# Shaping a minibinder for a DinB family protein

Our starting design is a 78-residue minibinder that meets its target, a DinB family protein from Aestuariibaculum, through two helices and the loop between them. Every structure and effect here is predicted, and no binding measurements are involved.

Target: MKITDLHDTEYNPFYATYIGMIPKDRTLLEGFEKGAEEVVTFFKAIPEDKLNYAYAEDKWSVKDVFQHIIDTERVFQYRCFCIARHDKTLLPSYDENAYALPAQASAKSIDALLEEFSAVRQSFIVLLKSLSAADLQQEGNANNSPITARATAFIVLGHALWHMDVIKNRYLQ

Starting binder: MSAKERRMRRYREAFLEYLEENPEADSFTAALIAVNARLMRQIDANDGLTDKEAQEFYNWARPAFRRSRRRHGIRRFR

The binder's second helix lies along target P13 to Y18 and reaches target W162 and R170. The loop passes target Y55, K59 and W60, and the third helix brings binder D51 to target Y15 and R79.

Substitutions are always in the binder. Each variant is built on the baseline, the best design so far, and compared with it.

## 1. Q42->E/N46->D/T50->G/K52->E

The calculation disfavors this set, which spans the loop and both flanking helices. In the baseline, binder N46 hydrogen-bonds to the backbone of target D58, and binder K52 rests against target S93. Added negative charge near target D58 may be unwelcome, but the variant has no reliable pose to test that idea.

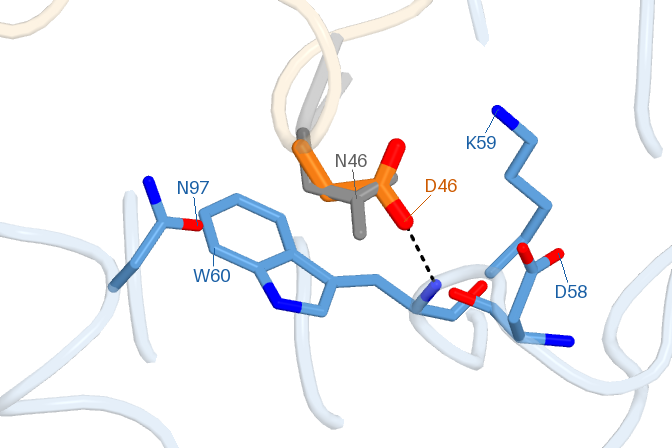
N46->D beside target D58, K59 and W60, with the old side chain gray, the new one orange and target residues blue. The close-ups each come from a single predicted structure, whose polar contacts are dashed; some don't hold up in repeat predictions, and the text doesn't count them.

## 2. I43->Y

Predicted affinity is essentially unchanged. The larger loop side chain still touches target W162 and now reaches target D165, V166 and N169, while a few neighboring contacts disappear. The gains and losses may cancel, and we keep the baseline.

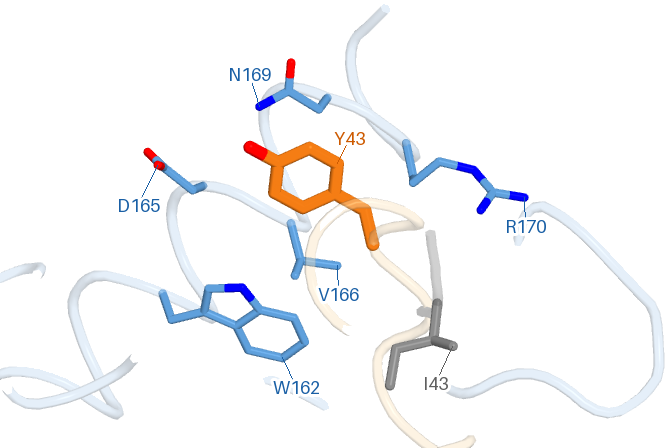
I43->Y with target W162, D165, V166, N169 and R170.

## 3. D47->P

This loop substitution is predicted to weaken binding. Binder D47 forms a salt bridge with target K59. Proline removes the charge and restricts the backbone, and either could matter, since the variant cannot be placed with confidence.

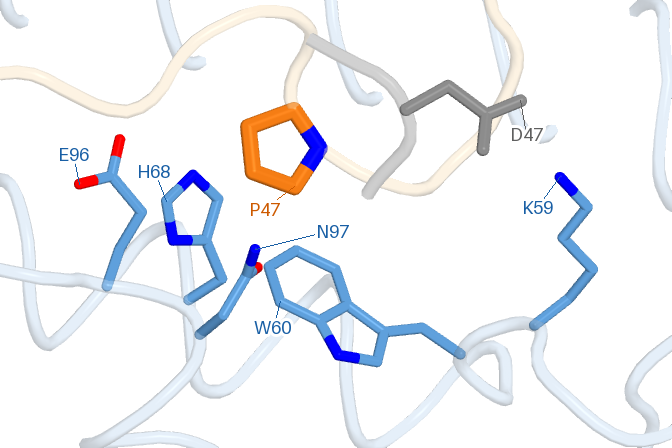
D47->P near target K59 and W60, with the variant laid onto the baseline pose.

## 4. D51->E

The modelled interface improves, giving us a new baseline. At the start of the third helix, glutamate preserves the salt bridge to target R79 and the hydrogen bond to target Y15. It also touches target F14 and S93 and bonds to the backbone of target Y94. One extra methylene seems to give the carboxylate a more useful reach.

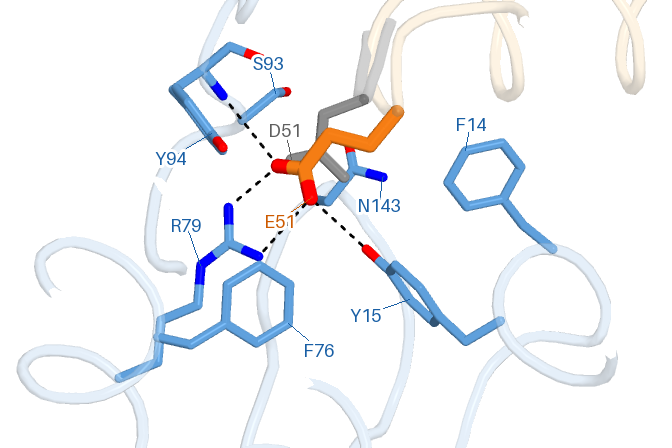
D51->E among target F14, Y15, R79, S93 and Y94.

## 5. I43->L/D44->V/E51->A/Y58->K

Predicted affinity is much lower, and no dependable pose emerges. These loop and third-helix substitutions remove the acids that pair with target K59 and R79, along with the tyrosine that bonds to target N12 and F14. We cannot apportion the damage.

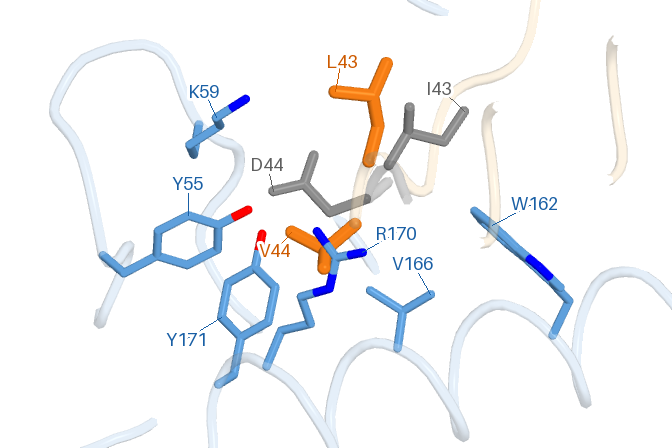
D44->V and I43->L near target Y55, K59 and W162, with the variant laid onto the baseline pose.

## 6. D44->E/L49->F/E51->D/Y58->F

The calculation strongly disfavors this combination. In the loop, binder E44 still pairs with target K59, and binder F49 gains packing on target F14. However, binder E44 no longer bonds to target Y55, binder F58 loses the tyrosine's hydrogen bonds, and the shorter D51 loses its bond to the target Y94 backbone. Conservative-looking changes may add up to a substantial polar loss.

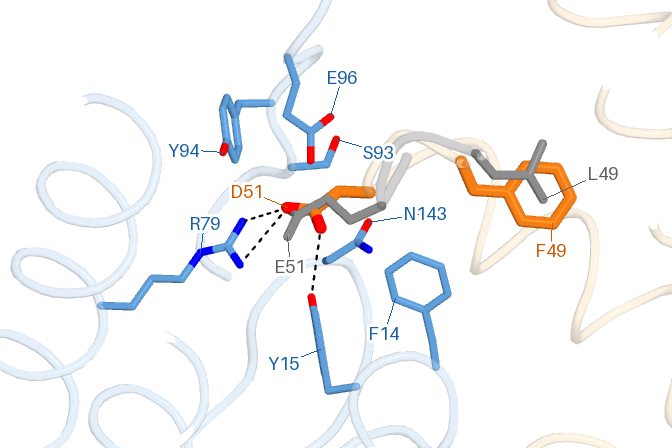
E51->D and L49->F with target F14, Y15, R79 and Y94.

## 7. I33->M/T50->V

Together these are predicted to destabilize the complex. On the second helix, methionine touches target P13 and A16 just as isoleucine does. In the loop, valine trades target E96 for target D95 and N97. That polar patch may suit threonine better, though neither substitution is tested alone.

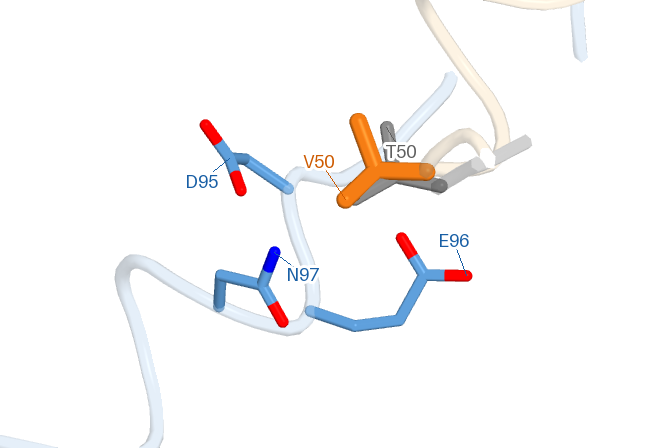
T50->V beside target D95, E96 and N97.

## 8. G48->I

Predicted affinity is higher, and this becomes the baseline. The loop glycine has no persistent target contact, whereas isoleucine packs against target F14 and W162. Covering these aromatic side chains plausibly outweighs the contacts lost nearby, including that of binder I43 with target W162.

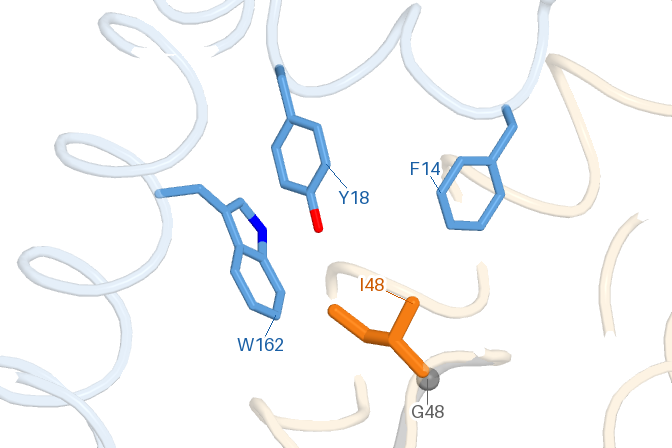
G48->I with target F14, Y18 and W162.

## 9. E51->L

The modelled interface deteriorates. Leucine packs against target N12, F14 and Y15, but cannot make glutamate's salt bridge to target R79 or its hydrogen bond to target Y15. Hydrophobic contact apparently repays too little of that loss.

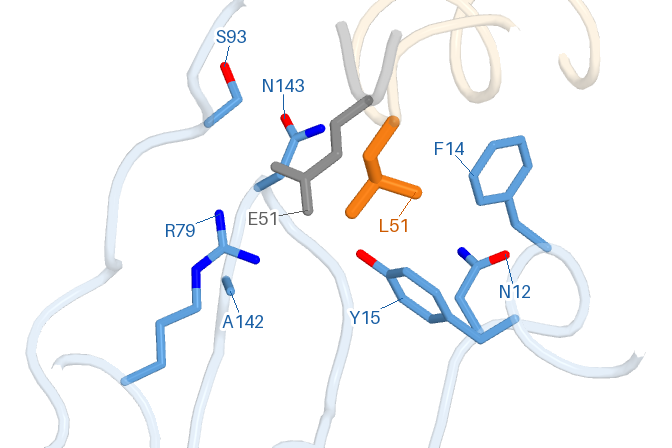
E51->L among target N12, F14, Y15 and R79.

## 10. R41->E/D44->V/N46->I/D47->Y

This set is predicted to weaken binding greatly. It changes the end of the second helix and strips the loop of both acids that pair with target K59, plus the asparagine that bonds to target D58. Losing those polar partners is a plausible cause, although the variant's pose is too uncertain to confirm it.

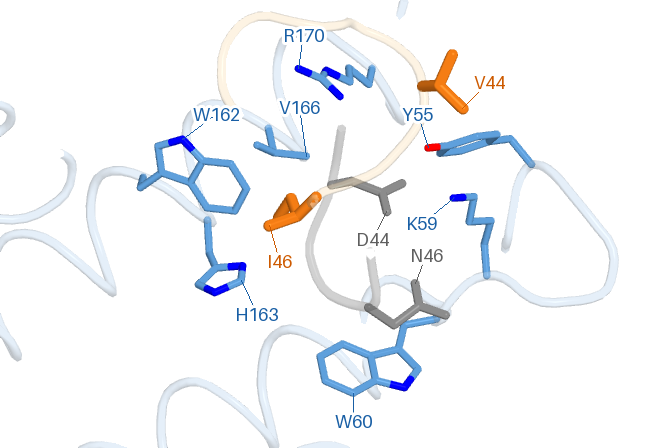
N46->I and D44->V near target Y55, K59 and W60, with the variant laid onto the baseline pose.

## 11. D44->R/A45->S/D47->L/Y58->D

Here the modelled interface deteriorates sharply. Both loop salt bridges to target K59 vanish, and binder R44, S45 and D58 only graze the target. An arginine near target K59 and R170 may also be repelled, but the four effects cannot be separated.

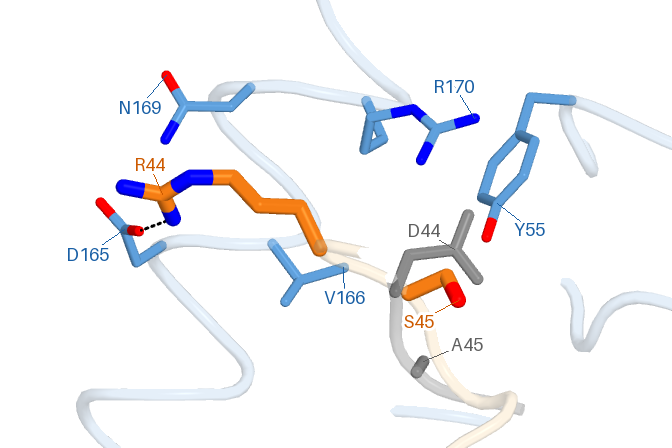
D44->R and A45->S near target Y55, V166 and R170, with the old binder laid onto the new pose.

## 12. E51->V

Valine is strongly disfavored by the calculation. Glutamate's links to target Y15, R79 and Y94 are gone, leaving contact only with target N143. Short and branched, valine loses the polar bonds without leucine's extra packing, which may explain the larger penalty.

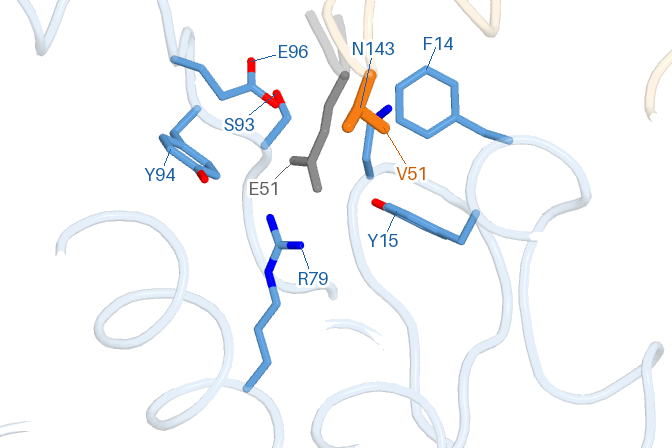
E51->V with target Y15, R79, Y94 and N143.

## 13. I43->V/E51->D/A54->G/I74->L

Predicted affinity is lower with these four. Binder V43 keeps its backbone bond to target R170, D51 still pairs with target R79, and position 74 remains away from the interface. On the third helix, G54 gives up alanine's packing on target F14, and Y58 loses its bond to target N12. Shortening position 51 may contribute, given variant 4.

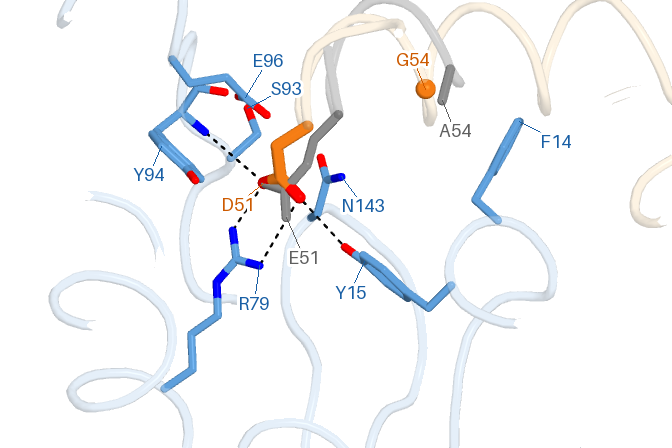
E51->D and A54->G with target F14, Y15 and R79.

## 14. I43->Y/D44->G

The pair is predicted to stabilize the complex and is carried forward. Both loop residues now only brush the target, and the aspartate's bonds to target Y55 and K59 are gone, so their own contacts do not explain the gain. Glycine may let the loop settle differently, as binder T50 and E51 pick up packing on target E96 and F14, respectively. Tyrosine alone was neutral, but on an earlier baseline.

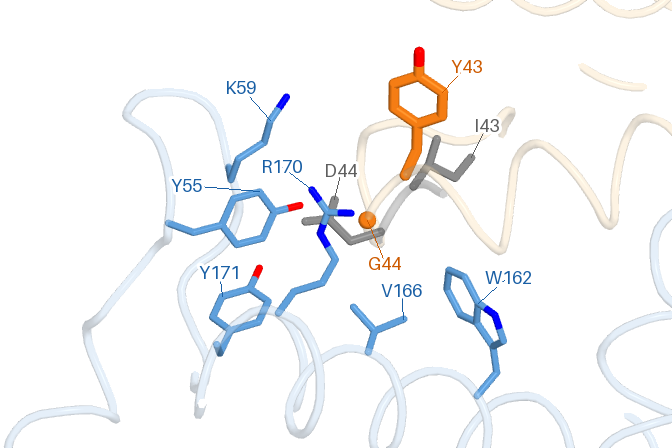
D44->G and I43->Y near target Y55, K59, W162 and R170.

## 15. S27->N/L32->F/K52->R/A54->G

The calculation favors this set, and it becomes the baseline. On the second helix, phenylalanine reaches target P13 and F14, where leucine has no lasting contact. On the third, arginine goes beyond lysine's packing by hydrogen-bonding to the side chain and backbone of target S93. Binder N27 makes no steady contact, and G54 again retreats from target F14. The ring and the new bonds are plausible contributors, though neither is isolated.

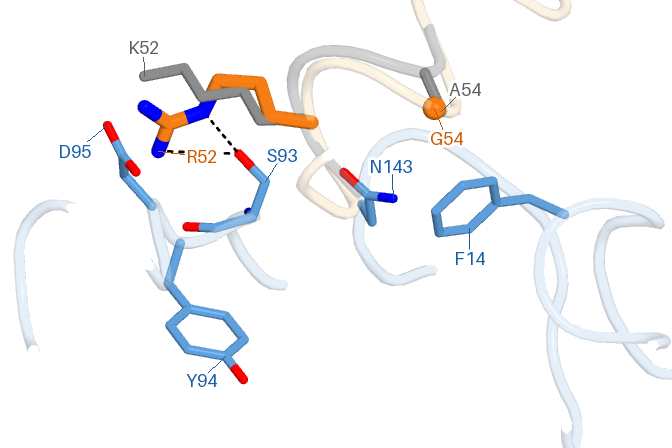
K52->R and A54->G with target F14, S93 and Y94.

## 16. M40->L/E51->Q

These substitutions are predicted to destabilize the complex. On the second helix, leucine keeps target T17 and W162 but loses methionine's contact with target Y18. Glutamine still hydrogen-bonds to target Y15 and R79, yet lacks the charge for a salt bridge. Either loss could be responsible.

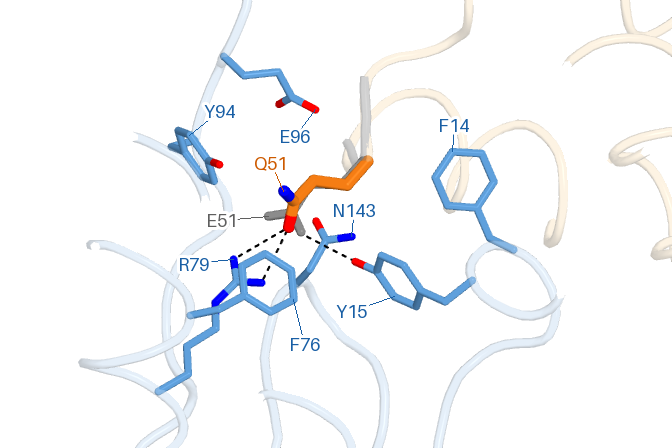
E51->Q among target Y15, F76, R79 and Y94.

## 17. Q42->L

The calculation shows no clear preference, so the baseline stays. This residue ends the second helix and bonds to target R170 through its backbone, which leucine does equally well. That probably explains the tolerance.

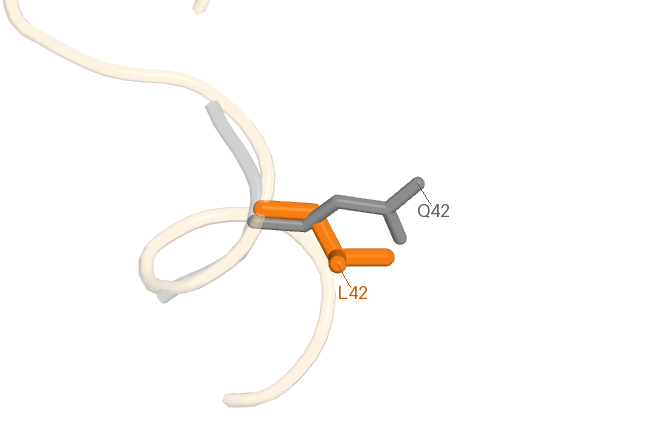
Q42->L, with no target residue close enough to be drawn.

## What this target wants

The best design is variant 15, carrying S27->N/L32->F/I43->Y/D44->G/G48->I/D51->E/K52->R/A54->G. Its predicted affinity is much higher than the starting design's, and its interface is modelled with confidence.

Final binder: MSAKERRMRRYREAFLEYLEENPEADNFTAAFIAVNARLMRQYGANDILTEREGQEFYNWARPAFRRSRRRHGIRRFR

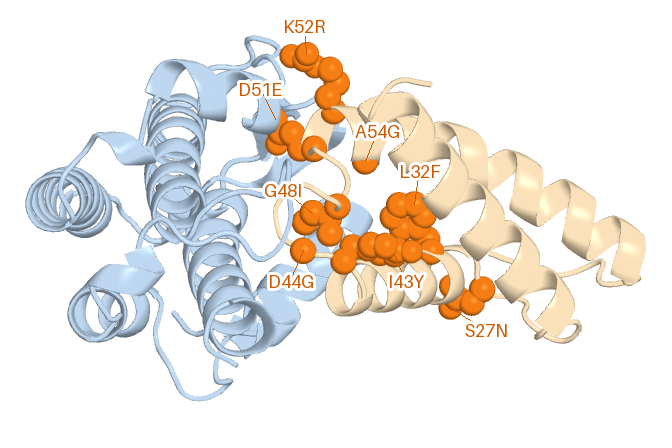
The whole final complex, with the target pale blue, the binder pale orange and side chains that differ from the start as orange spheres.

The predictions most clearly favor glutamate at binder position 51, with the charge and reach to engage target R79, Y15 and Y94. They also favor a hydrophobic side chain at 48, where isoleucine covers target W162.

With less direct evidence, they favor nonpolar binder residues such as F32, I33 and M40 along target P13 to Y18, and arginine at 52 beside target S93. The favored loop keeps binder N46 and D47 for target D58, K59 and W60, and a polar T50 near target E96. Position 42 contributes through its backbone and tolerates leucine, while position 44 can give up its acid when glycine accompanies Y43.

The calculations argue against hydrophobic residues at 51, proline at 47, and removing several of the loop's polar contacts at once. Across these variants, extra packing is favored where it fills an unused site, and disfavored where it displaces the charged anchor at target R79.